Side-chain replacements in a nanobody against a bacterial PilZ domain-containing protein

Our target is a bacterial PilZ domain-containing protein: MLAPNHAARAMNAERLSSSERTSRQAERSYVQIGVRVRRPGETWFNSRVMDLSLTGFRLQSFMKLTVGGDLWVMLPGFEGRRARVLWTRAHESGCAFERPLHPAILDHLVRLHGKRSA

Our starting nanobody, numbered sequentially along the chain, is: EVQLVESGGGLVQPGGSLRLSCAASGRTSSIFLMAWYRQAPGKGRELVAGIQSEGGTFYADSVKGRFTISRDNAKNTLYLQMNSLRPEDTAVYYCAAILPRDGFPTGGFPSDYDYWGQGTLVTVSS

The predicted pose of the binder on its target:
Amino acid sequence: MLAPNHAARAMNAERLSSSERTSRQAERSYVQIGVRVRRPGETWFNSRVMDLSLTGFRLQSFMKLTVGGDLWVMLPGFEGRRARVLWTRAHESGCAFERPLHPAILDHLVRLHGKRSA
Amino acid sequence: EVQLVESGGGLVQPGGSLRLSCAASGRTSSIFLMAWYRQAPGKGRELVAGIQSEGGTFYADSVKGRFTISRDNAKNTLYLQMNSLRPEDTAVYYCAAILPRDGFPTGGFPSDYDYWGQGTLVTVSS
């Protein structure tokens, strides 16, 4: 159920409690994931995701991104998905997914690509 | 600490205009990102528009071309100019802010925001 939005809330994993799903939706995971990104109508460019949550990601890329712009991101093993650039600072950008990730996708990627937390 | 207070909501006919204000106080120089969210009855909060401290703006697709976000740094006030209002714009509008922190968040979802105002009601009805 829950949302945020929308289907993000409703897309919560059934096997997790509602409270756990809400906490996990907000929690970010430090990662180093090689990804491909592109703006609409452009070719894919290699970049790196530095943290990841159900709702978005922090991207490190030499691609010049504009706040408000659309971005497609191909996470390893998954098809490209739409996101939007909400902020940029030097070669980092904060991007929000159009639709949150399924928790199983996040768990998979964090297991395979996560940075050790202290 | 940051406090956010919205004003400017009201009743307006379809096609009308309103300007919302969000007065920010406290440690406002630390704010990295500000945004307007809205919540219709029985729905979750949805992003309307946002502005990064260095001036970049973004909009939800449903309001692009009709709404304009802006900021007056001298007054520490965020604005949302709403033109061509439609009944589906009826909602409580909230101002929200993110302060800088390591890594995440992106600002695309309500859970990303550290501070919220109490909201101002906009009703678009004939």

Every structure and every effect on binding here is computed rather than measured.

We begin with two binder replacements, Y to F at position 59 and F to N at position 109. Y59 hydrogen-bonds through its backbone to target R84, and F109 rests against target T55. Predicted affinity rises sharply, and this candidate becomes the running best. In a shifted pose, F59 keeps the backbone bond and N109 adds a hydrogen bond to T55. An amide plausibly suits that threonine's hydroxyl, though either replacement could be responsible.

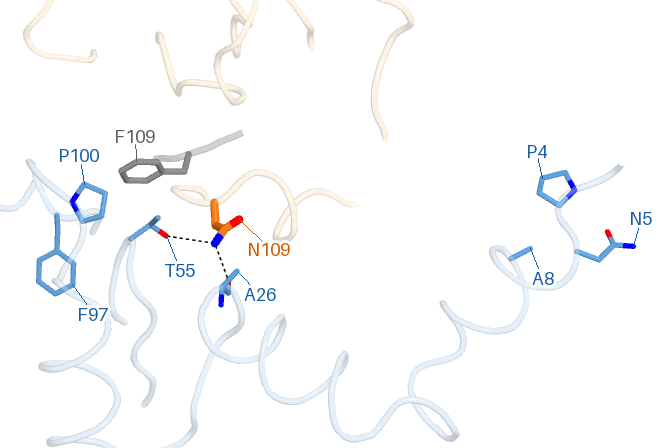
F to N at position 109 near target A26 and T55, with the old side chain gray, the new one orange and target residues blue. These views use one predicted model apiece and draw its polar contacts as dashes; the description keeps to bonds found in a majority of the models.

Next come F to I at position 58 and T to K at position 106. F58 touches target V67 and L86, while T106 nestles against target G56, F57, G94 and C95. This candidate is a far poorer predicted binder. It cannot be placed reliably, so we can only suspect that lysine fits badly or that the aromatic ring is missed.

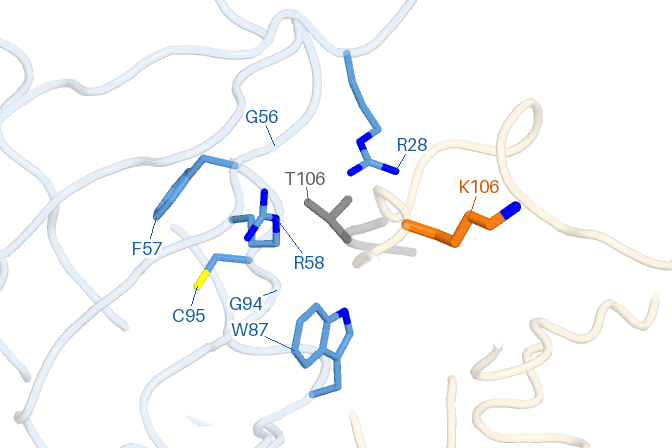
T to K at position 106, overlaid on the earlier pose, near target G56, F57 and G94.

Now take Q to W at position 52. The glutamine lies against target W87 and hydrogen-bonds to the backbone of target T88. The replacement is predicted to weaken binding greatly. No dependable pose emerges, but tryptophan may be too bulky for a spot that accommodates a slender amide.

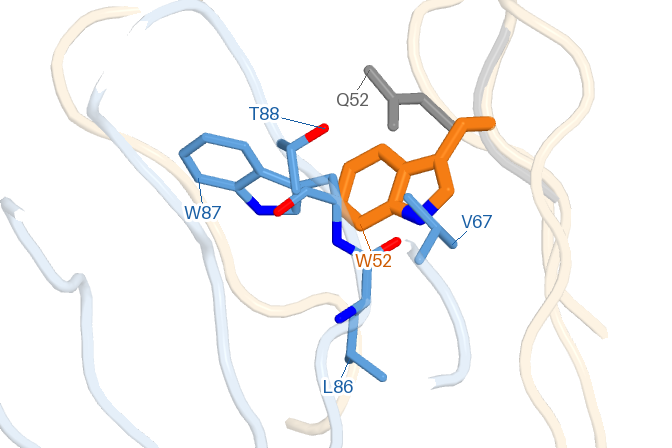
Q to W at position 52, overlaid on the earlier pose, near target W87 and T88.

In CDR3, we have G to E at position 103 and T to H at position 106. G103 makes a backbone hydrogen bond to target R28, and T106 sits on the target patch around G56. This candidate is predicted to bind more tightly and becomes the running best. The pose shifts, and E103 meets target Y30 and forms a salt bridge with target R58. H106 hydrogen-bonds to target S53 and the G56 backbone. Both the charge pairing and the polar ring may help.

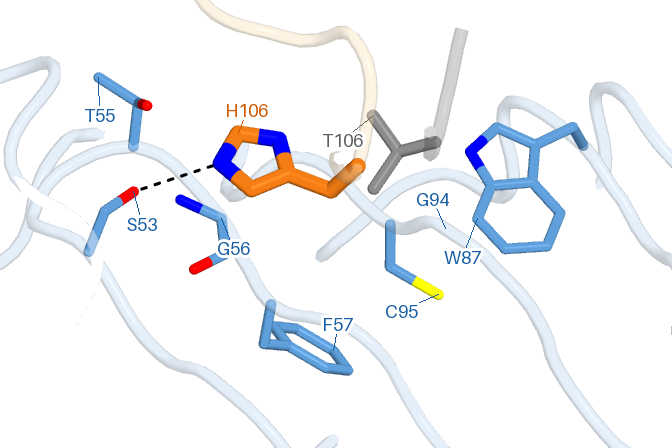
T to H at position 106 among target S53, T55, G56 and F57.

Consider Q to S at position 52 with D to R at position 114. Q52 engages target W87 and T88, whereas D114 has no lasting target contact. Predicted affinity falls. In an altered pose, S52 only grazes the target and R114 finds no steady partner, while binder E103 ends up near the like charge of target D51. Serine is probably too short to stand in for glutamine, although the charge reversal may also cost something.

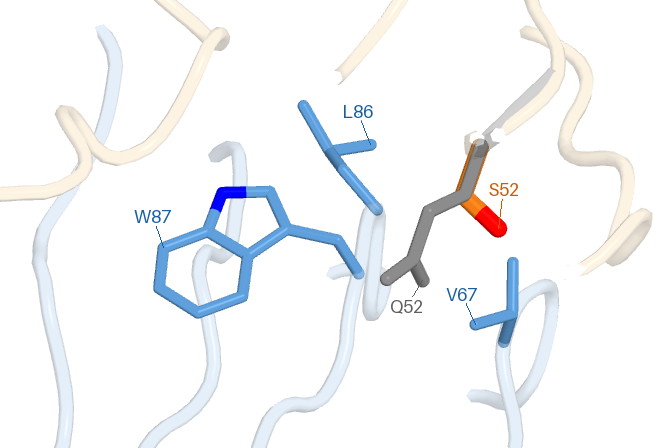
Q to S at position 52 near target V67, L86 and W87, with the old binder overlaid on the new pose.

Another candidate pairs Q to S at position 52 with F to T at position 32. Both original residues lean on target W87. The pair is predicted to bind much more weakly. The binder moves, T32 makes no stable contact, and S52 hardly reaches the surface. Removing support from W87 at both positions is a likely cause.

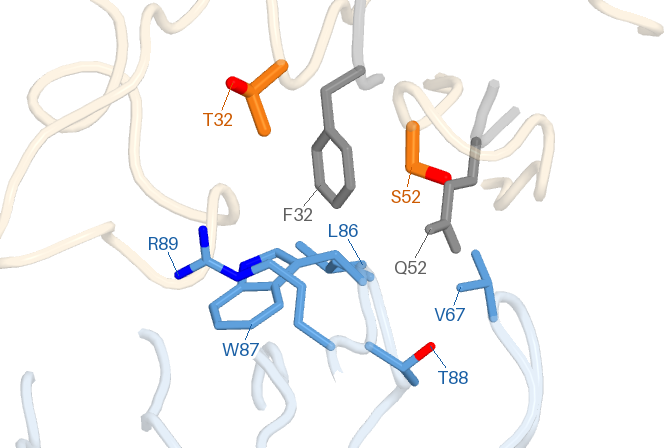
Q to S at position 52 and F to T at position 32, near target W87 and T88.

What about D to Y at position 114 alone? The aspartate has no consistent partner on the target. Predicted affinity falls steeply. Y114 reaches target P4, but the pose changes, and binder E103 and P105 lose their packing against target R58 and R28, respectively. The new contact may come at the price of displacing CDR3.

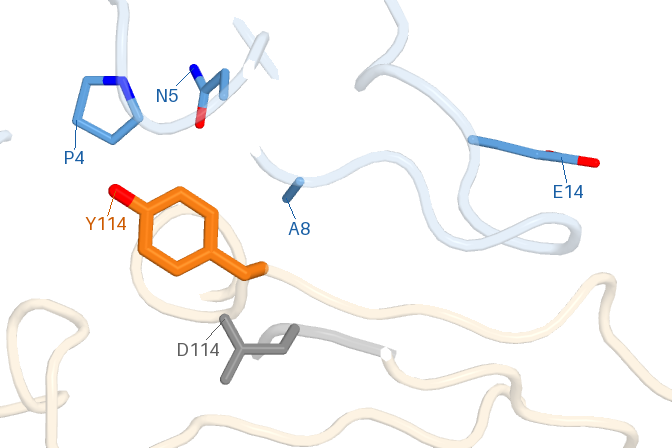
D to Y at position 114 near target P4, N5 and A8.

We turn to E to Y at position 103 and P to L at position 105. E103 touches target Y30 and pairs with target R58, while P105 contacts target R28 and W87. The result is a poorer predicted binder. Both new residues keep these neighbours in a shifted pose, but the salt bridge is gone. The lost charge could explain this, as could the loss of proline's rigidity.

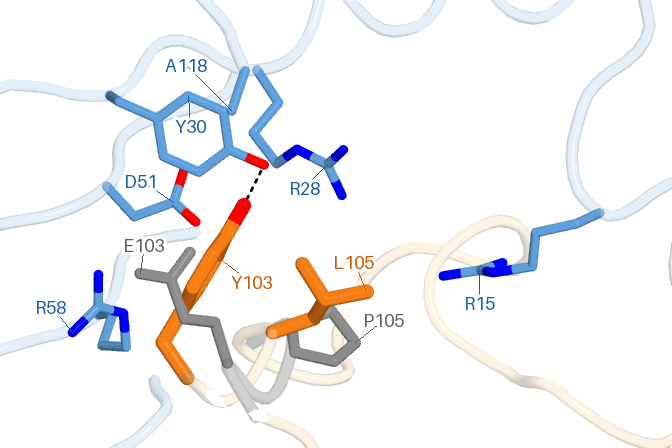
E to Y at position 103 and P to L at position 105, near target R28, Y30 and R58.

Then comes H to W at position 106. Histidine hydrogen-bonds to target S53 and the G56 backbone, and fits against target T55, F57 and G94. Tryptophan is predicted to weaken binding severely. It keeps the S53 bond and spreads onto target L86, C95 and A96, but loses the bond to G56. Apparently a precise polar fit matters more here than broad coverage.

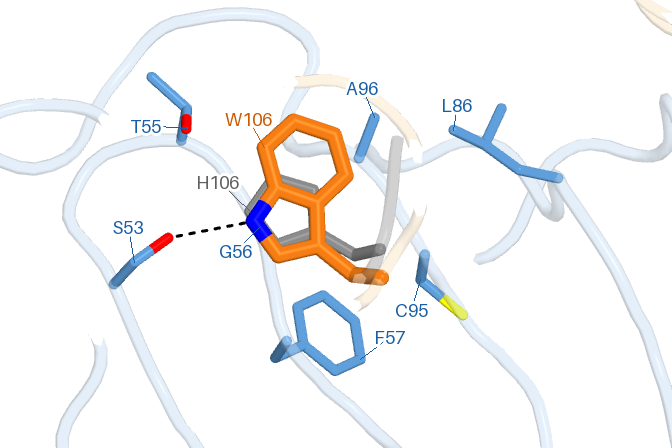
H to W at position 106 among target S53, G56, L86 and A96.

Nearby, we try F to P at position 104, where phenylalanine lies against target W87 and R89. This is a better predicted binder, and it takes over as the running best. Proline keeps both contacts as the pose adjusts, and backbone hydrogen bonds appear from P104 to target R28 and from binder R101 to target R89. Proline likely holds the loop in a shape that presents its backbone well.

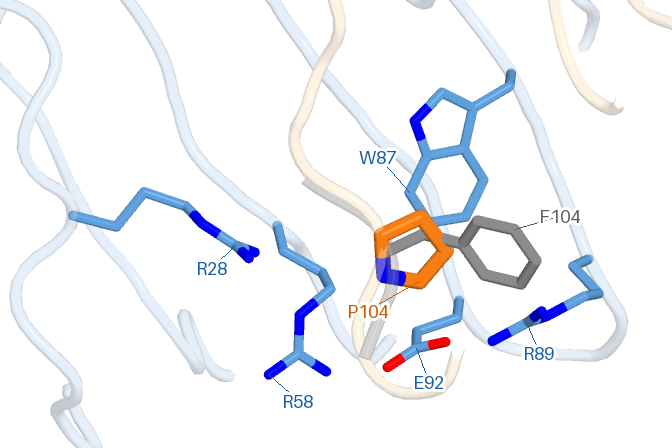
F to P at position 104 near target R28, W87 and R89.

Our next candidate carries T to A at position 57 and N to D at position 109. T57 brushes target V67 and G68, while N109 touches target A26 and hydrogen-bonds to target T55. Predicted affinity is essentially unchanged, so the running best stays. A57 remains peripheral, and D109 rests on T55 without the hydrogen bond, which suggests that this bond is dispensable.

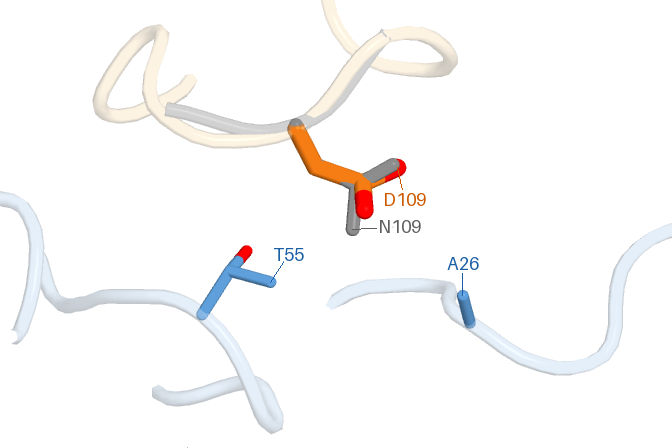
N to D at position 109 near target A26 and T55, with the old binder overlaid on the new pose.

In CDR2, take F to Y at position 58 and F to Q at position 59. F58 sits against target L86, and the F59 backbone bonds to target R84. This candidate is predicted to bind more weakly. Y58 touches target V67 and L86, and Q59 keeps the backbone bond, so the contacts offer no clear explanation.

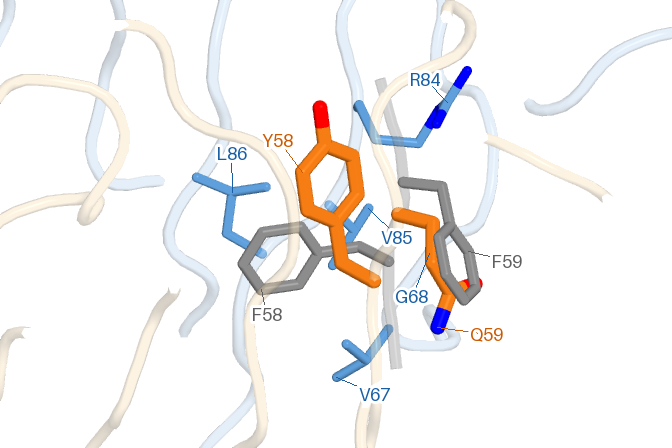
F to Y at position 58 and F to Q at position 59, near target V67, R84 and L86.

Now we combine H to L at position 106 with G to P at position 108. In the running best, H106 hydrogen-bonds to target S53, T55 and G56, while G108 skims target L86 and A96. Together they are predicted to weaken binding. P108 settles against target T55, L86 and A96, and L106 still covers G56, but leucine cannot make histidine's side-chain hydrogen bonds. That loss is a plausible cause, though proline may also strain the loop.

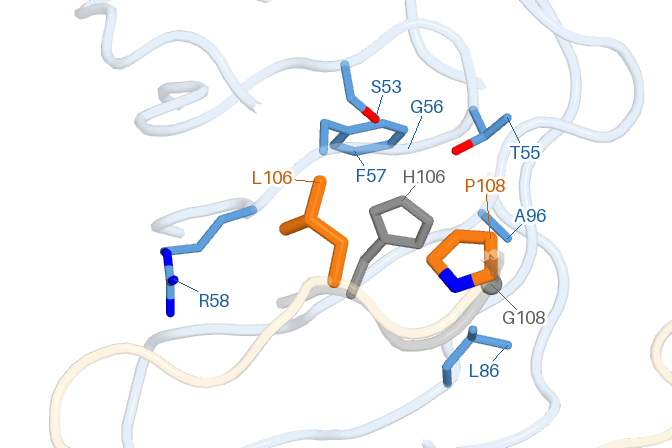
H to L at position 106 and G to P at position 108, near target S53, T55 and L86.

Between those sites lies another replacement, G to S at position 107. The glycine makes only glancing contact with target L86. This candidate is a much poorer predicted binder. Serine comes close to target G56, W87, G94 and their neighbours without engaging them firmly. Perhaps there is too little room, or the loop needs a backbone turn that favors glycine.

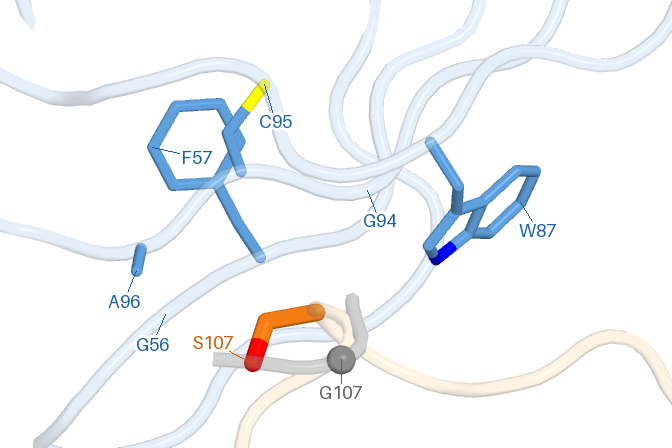
G to S at position 107 near target G56, W87 and G94, with the old binder overlaid on the new pose.

Suppose we make E to G at position 103 and P to F at position 104. E103 pairs with target R58, and P104 contacts target R28, W87 and R89. Here predicted affinity falls. F104 keeps those contacts in a shifted pose, but the salt bridge disappears, as does the bond from binder R101 to target R89. This fits a role for proline in shaping the loop, with the glutamate's share unresolved.

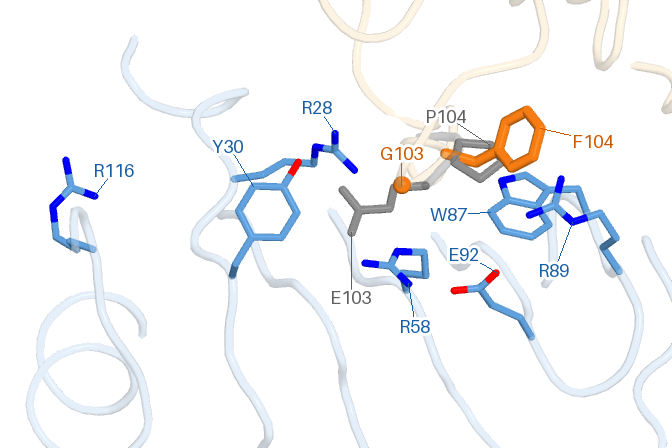
E to G at position 103 and P to F at position 104, near target R28, R58 and R89.

Back in CDR2, we have Q to Y at position 52 and F to I at position 58. Q52 contacts target W87 and T88, and F58 meets target L86. The candidate is predicted to bind far more weakly. The new residues preserve those contacts, yet binder L33 comes away from W87 and binder L47 from L86. One or both replacements may disturb the surrounding hydrophobic packing.

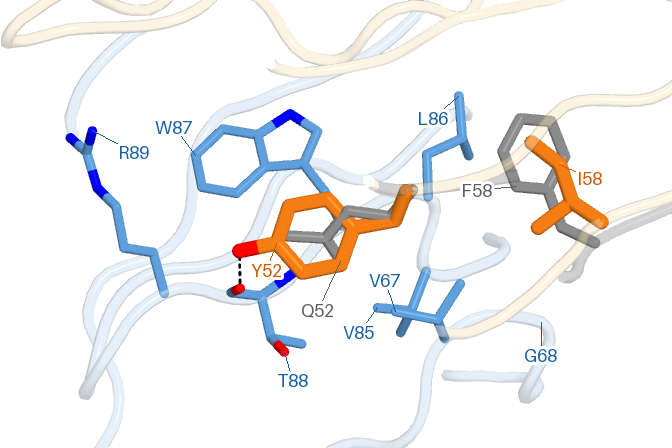
Q to Y at position 52 and F to I at position 58, near target V67, L86 and W87.

The best design overall is therefore the tenth candidate, which carries F59, E103, P104, H106 and N109. It has a confidently modelled interface and is predicted to bind far more tightly than the start.

Its sequence is: EVQLVESGGGLVQPGGSLRLSCAASGRTSSIFLMAWYRQAPGKGRELVAGIQSEGGTFFADSVKGRFTISRDNAKNTLYLQMNSLRPEDTAVYYCAAILPRDEPPHGGNPSDYDYWGQGTLVTVSS

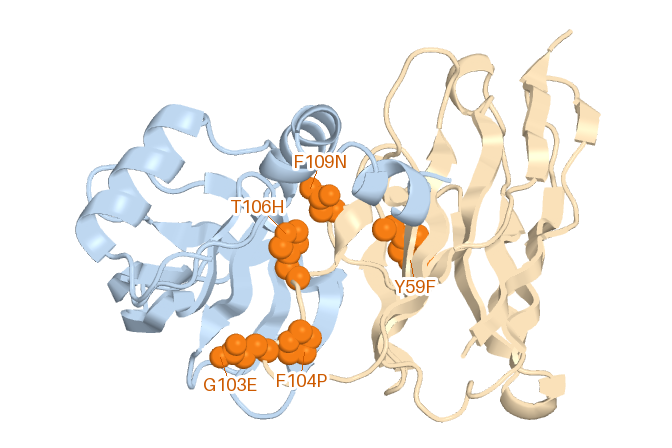
The final complex, with the target pale blue, the binder pale orange and side chains that differ from the start as orange spheres.

So what does this target want? The predictions favor hydrophobic cover for target L86 and W87, supplied by binder F32, L33, L47 and F58, with a glutamine at position 52 reaching the target's T88 backbone. Acidic side chains meet the target's arginines, with binder D61 facing R82 and R84, and binder E103 facing R58. In CDR3, the predictions favor proline at position 104, a compact hydrogen-bonding ring at 106 and glycine at 107, while positions 57 and 109 appear more forgiving.

They argue most directly against tryptophan at binder position 52 or 106, serine at 107 and tyrosine at 114, and more tentatively against giving up the phenylalanines at 32 and 58. Touching more of this target does not in itself raise predicted affinity, and loop shape and well-matched polar groups seem to count for more.